Side-chain substitutions in a minibinder designed against the sulfur relay protein TusB/DsrH

The target, TusB/DsrH from Alcanivoracaceae: MSTLHLVAFSPSRTDLLAQVAACLGENDEVVLLEAGVFIAGNAAACATFTGTRCYVLQDETVLAADGMAAIDWATLIALTESHPRCLSWWP

The starting binder, 71 residues long: SMSLSQIAKEVLEIVRDLAAIYGVPPALPTDIWKEVMRKVRKIDLSGMSDDEEIEIMRKIAEEVVIKYANN

Predicted complex (target, then binder):
């Protein structure tokens, strides 16, 4: 079973990063959204997701993140439909 | 009328707010959002104002949140 993780907290929340890391399975994927987009620019926080496919949700109000694949809302909806389980991680 | 992106963002915000009000566990809001999106996307919103669209989204989202809160 693969899980899609929607991560919406800032890289400053190292407690929540540890919780996500404990729940990451081998075939899981991550979408960074809201404050979570800043994880893409934080090397220490990004290390949590080494070996995990990560996407950044590109909102019209957010600059494109470097180093990760940017997705739109339509792609996010499709990802939630293609994963049997989704977990949301909010501050 | 609102675009798919605007609808998806608005529904997520509504679901998050309602999940907090009804005390729904944090693991469930994405599943609720998926179900609400399926229902909203089946409705013909043509001719409606944004406020009318949001009211419909909120009504549907509340029905789904209550369903999950009662389980």
């Amino acid at each position: 079973m693969s899980t899609l993780h929607l991560v919406a907290f800032s890289p400053s929340r190292t407690d929540l990063l540890a919780q996500v890391a404990a729940c990451l399975g081998e075939n899981d994927e991550v979408v960074l959204l809201e404050a979570g987009v800043f994880i893409a620019g934080n090397a220490a926080a990004c290390a949590t997701f080494t070996g995990t496919r990560c996407y950044v949700l590109q909102d019209e109000t957010v600059l494109a993140a470097d180093g990760m694949a940017a997705i739109d809302w339509a792609t996010l909806i499709a990802l939630t439909e293609s994963h049997p389980r989704c977990l949301s991680w909010w501050p | 009328s609102m675009s798919l992106s605007q609808i998806a963002k608005e529904v997520l915000e509504i679901v998050r707010d309602l999940a907090a009000i009804y005390g729904v566990p944090p693991a469930l809001p994405t599943d609720i959002w998926k179900e609400v999106m399926r229902k909203v996307r089946k409705i013909d919103l043509s001719g409606m104002s944004d406020d009318e669209e949001i009211e419909i989204m909120r009504k549907i989202a509340e029905e789904v949140v209550i369903k999950y809160a009662n389980n």

The site on the target combines a helical face (W73, A74, L76, I77, T80, E81), strand residues (L6, C86 to W89) and loop residues (L33, E34, D59, H83, W90). The binder meets it with its first two helices. All structures and binding effects described here are computed, not measured. Each variant is made from the reference, the best design so far, and replaces it only by ranking higher.

Binder R16, in helix 1, forms a salt bridge with target E34 and lies against target W90. With R16F, the variant ranks lower than the starting design. No reliable bound structure emerges, but a likely cost is the lost charge pair: phenylalanine could cover a tryptophan, yet offers nothing to a carboxylate.

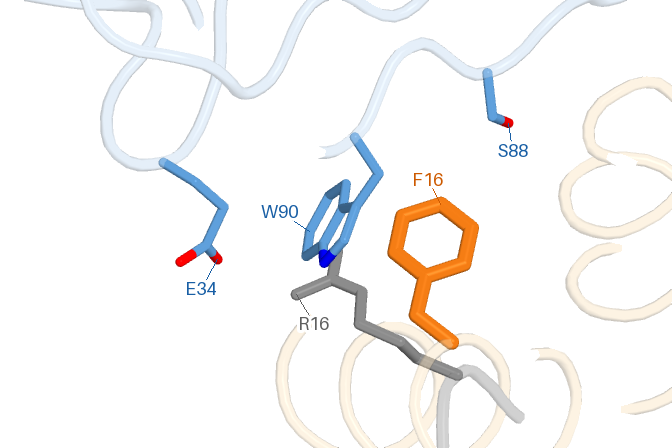
Binder substitution R16F beside target E34, S88 and W90, with the old side chain in gray, the new one in orange and target residues in blue. Dashes in these pictures mark polar contacts in a single prediction; the text follows the consensus of the predictions, so the two can differ.

A8N and K9I alter neighbors in helix 1 that both touch target W73, with K9 also pairing with target D59. The calculation disfavors the pair and leaves the binder's placement uncertain. Isoleucine cannot keep the salt bridge, and asparagine brings a polar amide to an aromatic surface, so either could be responsible.

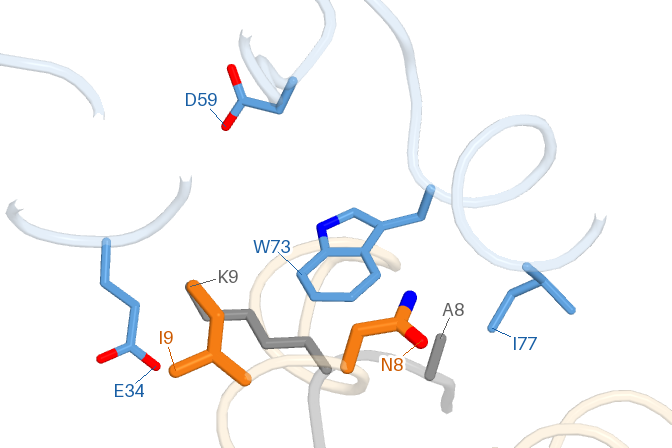
Binder K9I and A8N with target E34, D59, W73 and I77.

In helix 2, K34 rests on target T80 and hydrogen-bonds to its backbone, while M37 only grazes target I77. The variant carrying K34H and M37V is expected to be a weaker binder. Its geometry is unresolved, though histidine may lack lysine's reach, and valine is less suited to a helix than methionine.

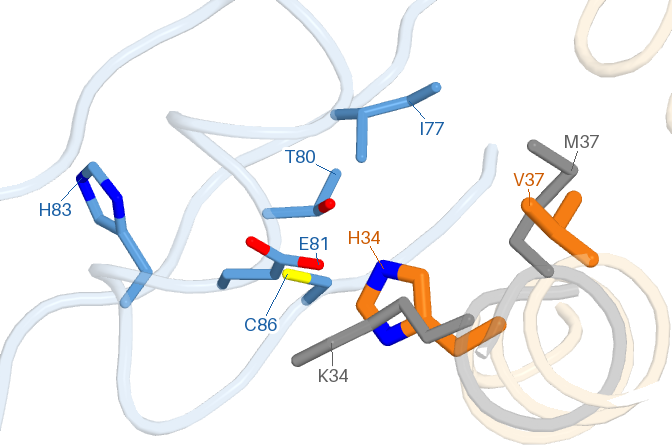
Binder K34H and M37V with target I77, T80, E81, H83 and C86.

S5A and P29I each act beside a target tryptophan, S5 against W73 and P29 against W90. This variant outperforms the starting design in silico and becomes the reference. Both new residues keep those partners, binder L12 now also reaches W90, and the backbone of binder A27 hydrogen-bonds to target S88. More nonpolar surface against the rings is a plausible explanation, as is the backbone freedom gained by removing proline, but the two substitutions cannot be separated.

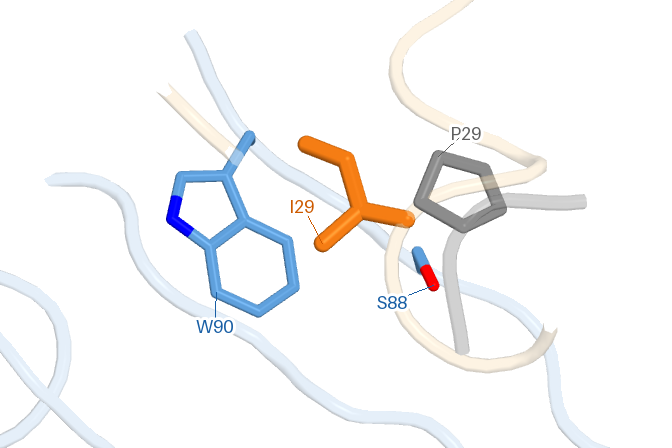
Binder P29I with target S88 and W90.

A5G and A8I change two binder alanines that sit against target W73. The result ranks far lower, with no dependable model of the complex. Glycine removes a methyl contact and tends to loosen a helix, while isoleucine may be too bulky where helix 1 passes close to the ring.

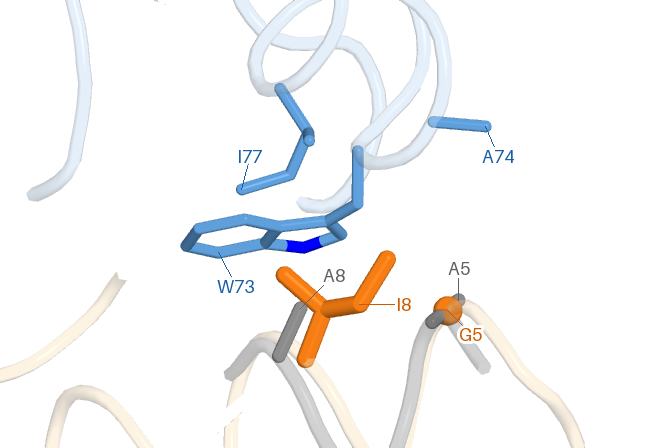
Binder A8I and A5G with target W73, A74 and I77.

Binder L12, in helix 1, spans target W73 and W90. Substituted alone as L12G, it gives a design expected to be a much weaker binder. No clear binding mode is found. Removing the side chain presumably leaves a gap between the tryptophans, besides making the helix more flexible.

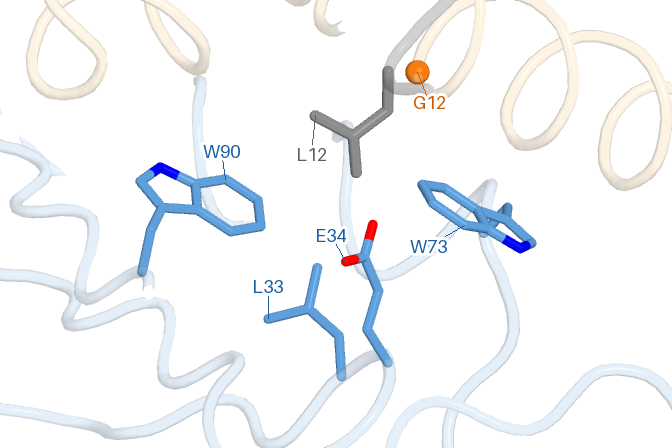
Binder L12G with target L33, E34, W73 and W90.

L12A revisits that position between the tryptophans, together with L28N at a helix 2 residue that just brushes target S88. The variant underperforms badly in silico and again cannot be placed with confidence. Because alanine favors helices, the result suggests that leucine's bulk matters at position 12, although L28N may contribute to the loss.

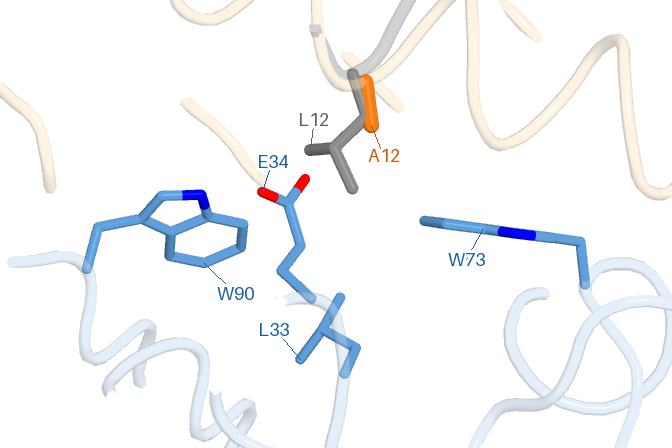
Binder L12A with target L33, E34, W73 and W90.

L4I changes a helix 1 residue lying on target I77, and L28K replaces the leucine that skims target S88. This combination is strongly disfavored by the calculation. I4 scarcely reaches I77, K28 makes no lasting contact, and the hydrogen bond from the binder's A27 backbone to S88 disappears. Isoleucine's branching may fit poorly, or L28 may support the binder's own structure near the target strand.

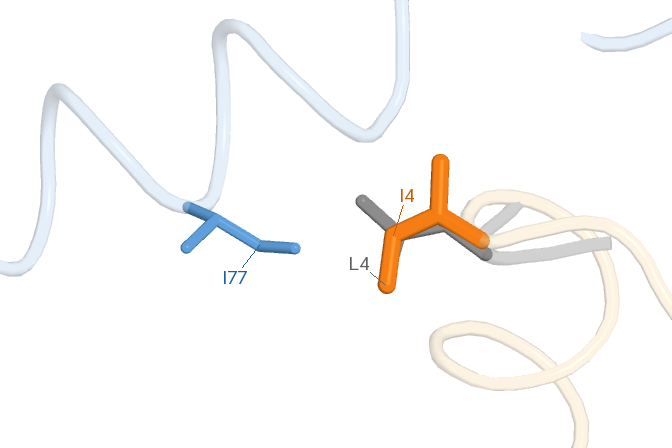
Binder L4I with target I77.

Binder D31, in helix 2, has no persistent contact with the target. The single substitution D31N yields a design expected to be a stronger binder, and it is carried forward. N31 hydrogen-bonds to the backbone of target C86. Binder A27 also gains a backbone-to-backbone bond with target S88, while binder W33 and K34 extend to target T80 and E81, respectively. Unlike a carboxylate, an amide can donate a hydrogen bond to a backbone carbonyl, which probably helps seat this part of the helix.

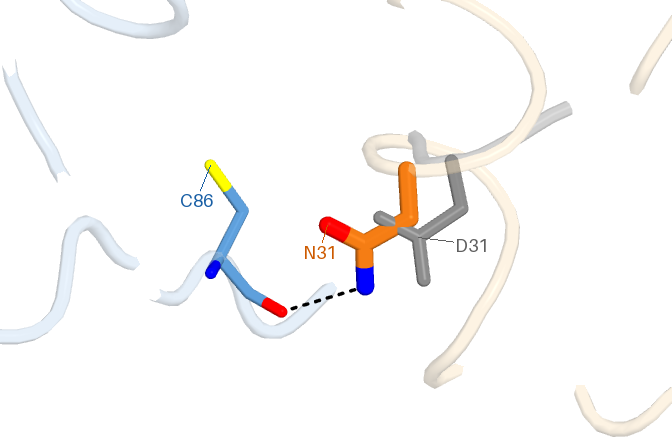
Binder D31N with target C86.

Binder A27 holds target S88 through its main chain. A27Q ranks about level with the reference and is not kept. The backbone-to-backbone bond survives, the other bond to S88 is lost, and the glutamine side chain finds no partner, so its extra length seems to add little.

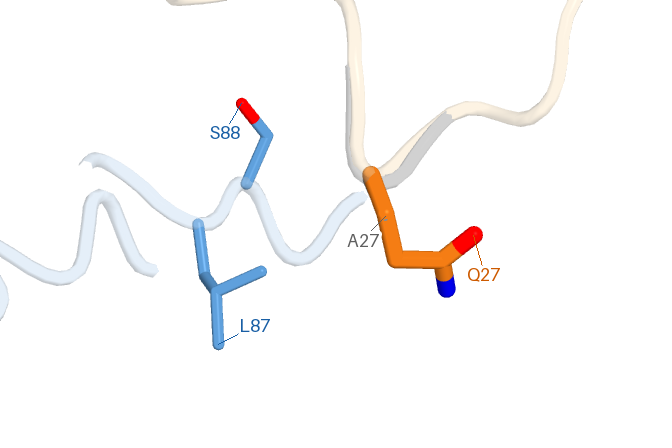
Binder A27Q with target L87 and S88.

A27L alters the same residue at target S88, accompanied by R16K at the arginine that contacts target E34 and W90. The calculation favors this variant, making it the new reference. K16 preserves both the salt bridge and the ring contact, and L27 keeps the bonds to S88 while adding packing against target W89. That hydrophobic contact is an appealing explanation, though R16K may share the credit. The gain comes despite binder E13 now lying near the like charge of target E34.

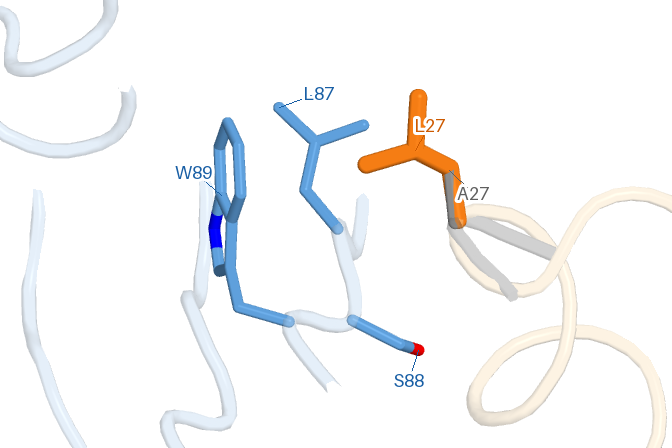
Binder A27L with target L87, S88 and W89.

A8E replaces the alanine against target W73, and L28M the leucine at the fringe of target S88. Together they rank far below the reference. E8 touches target W73 and I77, and binder L27 reaches target L87, but binder L4 and A5 lose their contacts with the target helix and M28 has no stable partner. A large, charged residue at position 8 may push the start of helix 1 away. Still, every variant altered at L28 has also fared much worse, so that position remains a suspect.

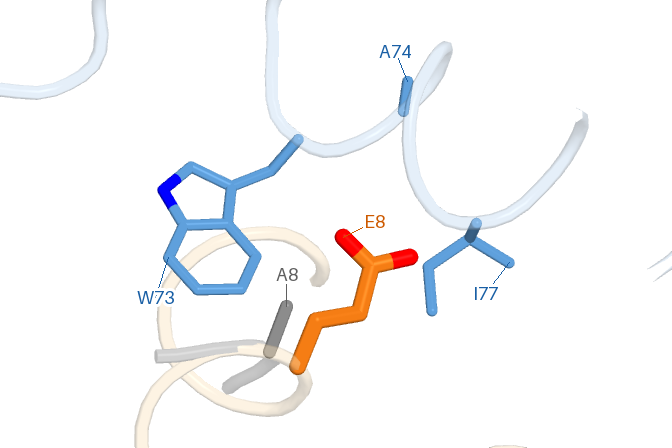
Binder A8E with target W73, A74 and I77.

In helix 2, W33 covers target W73, L76, I77 and T80, and R38 leans on target E81. With W33F and R38K, the variant performs about as well as the reference in silico and is set aside. F33 misses L76 but keeps the rest, and K38 makes only glancing contact with E81. A smaller aromatic ring apparently covers enough of this patch.

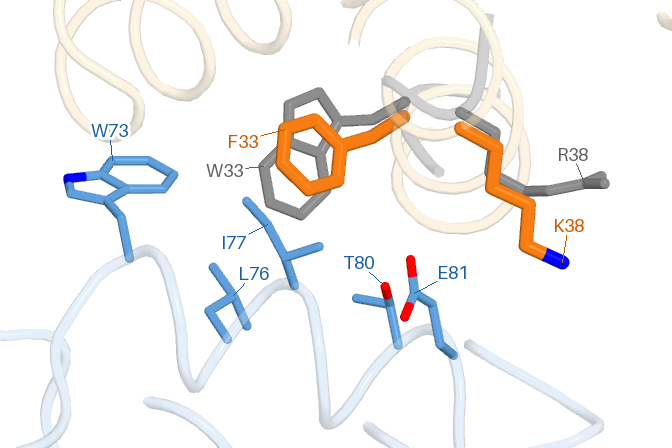
Binder W33F and R38K with target W73, L76, I77, T80 and E81.

L4W enlarges the binder residue on target A74 and I77, while E13N neutralizes the one near target E34. The variant is disfavored by the calculation. Neither new side chain holds a contact, and binder L27 loses a bond to target S88, although binder L27, T30 and M37 gain packing on target L87, T80 and I77. Tryptophan probably cannot occupy the leucine's place, which would outweigh any relief of charge repulsion.

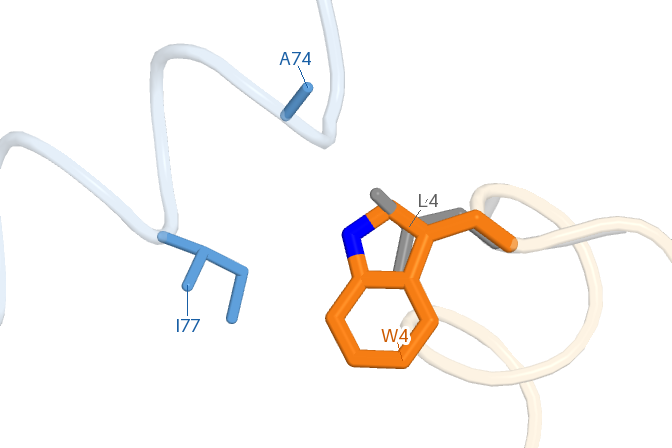
Binder L4W with target A74 and I77.

K9H changes the binder lysine that meets target D59 and W73, and N31D restores aspartate where asparagine bonds to the backbone of target C86. A weaker binder is expected from this pair. H9 stays on W73 without the salt bridge, and D31 hardly touches C86. The reversal agrees with the earlier gain from D31N alone, so the separate cost of histidine is uncertain.

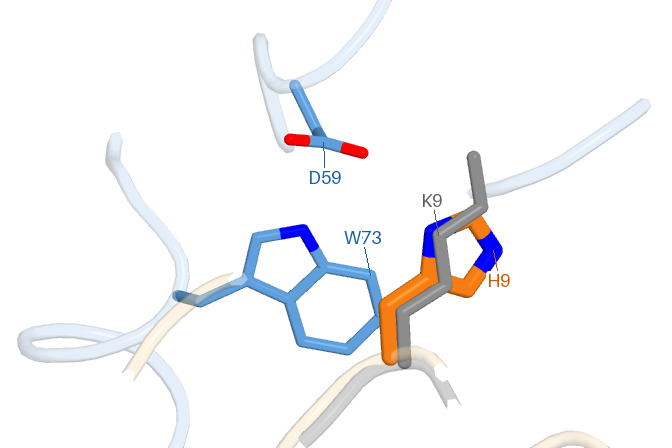
Binder K9H with target D59 and W73.

E13D shortens the acidic binder residue near target E34, and L27I reshapes the one that bonds to target S88 and rests on W89. The ranking is essentially unchanged, and the reference stays. D13 remains near the like charge, while I27 keeps the leucine's interactions and adds target L87. Either branched hydrophobic residue seems to suit position 27.

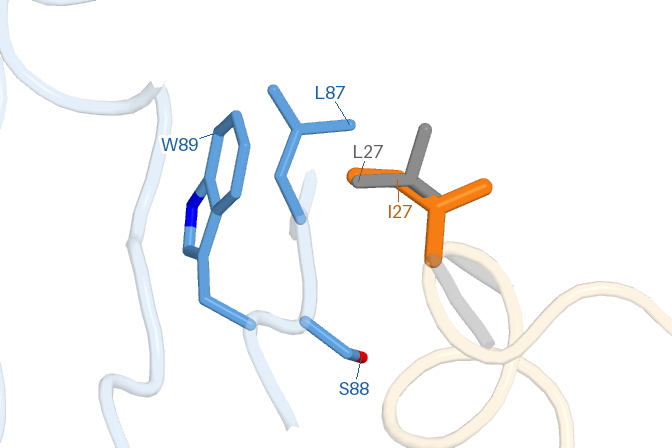
Binder L27I with target L87, S88 and W89.

Binder K34 now hydrogen-bonds to the backbones of target T80 and H83 and packs against T80 and E81. Reversing its charge with K34E makes the design underperform by a wide margin in silico. The glutamate retains the packing but loses both hydrogen bonds and sits close to the negative charge of E81, and a new bond from the binder's P26 backbone to target S88 does not compensate. The likely cause is that backbone carbonyls and a nearby carboxylate call for a positively charged donor.

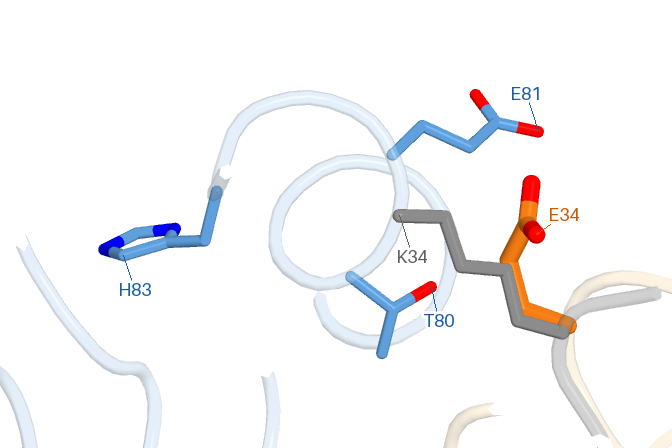
Binder K34E with target T80, E81 and H83.

The best design overall carries S5A, R16K, A27L, P29I and D31N. It ranks far higher than the starting design, and its interface is predicted with confidence.

Its sequence: SMSLAQIAKEVLEIVKDLAAIYGVPPLLITNIWKEVMRKVRKIDLSGMSDDEEIEIMRKIAEEVVIKYANN

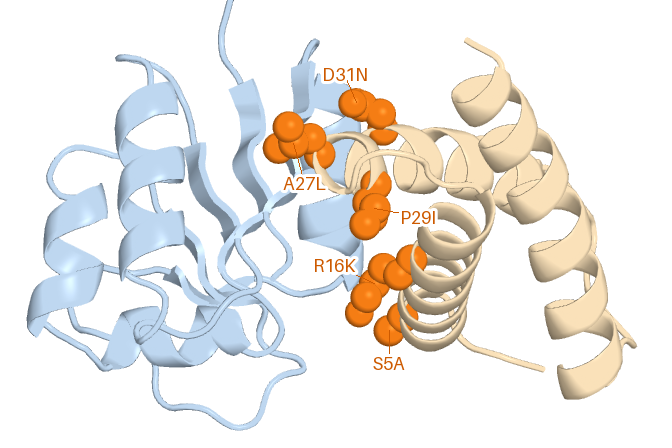
The whole final complex, with the target in pale blue, the binder in pale orange and side chains that differ from the start as orange spheres.

For this target, the predictions favor a nonpolar center built around its W73, W90 and I77. On the binder, that means leucine at 12 to span the tryptophans, an aromatic residue at 33, leucine at 4, small alanines at 5 and 8, and isoleucine at 29. Along the target strand, they favor leucine or isoleucine at binder position 27, with its backbone bonded to target S88, and asparagine at 31 for the backbone of target C86. Binder T30 also bonds to S88, but its role is untested. Around this center, they favor long, positively charged side chains at binder positions 9, 16 and 34, facing target D59, target E34 and the backbone near target T80, respectively.

The clearest things to avoid, each shown by a single substitution, are glycine at binder position 12, phenylalanine at 16, aspartate at 31 and glutamate at 34. The calculation also disfavors variants that enlarge A8, replace L4 or L28, or remove the charge of K9, but these changes always come paired with another, so their individual costs are less certain.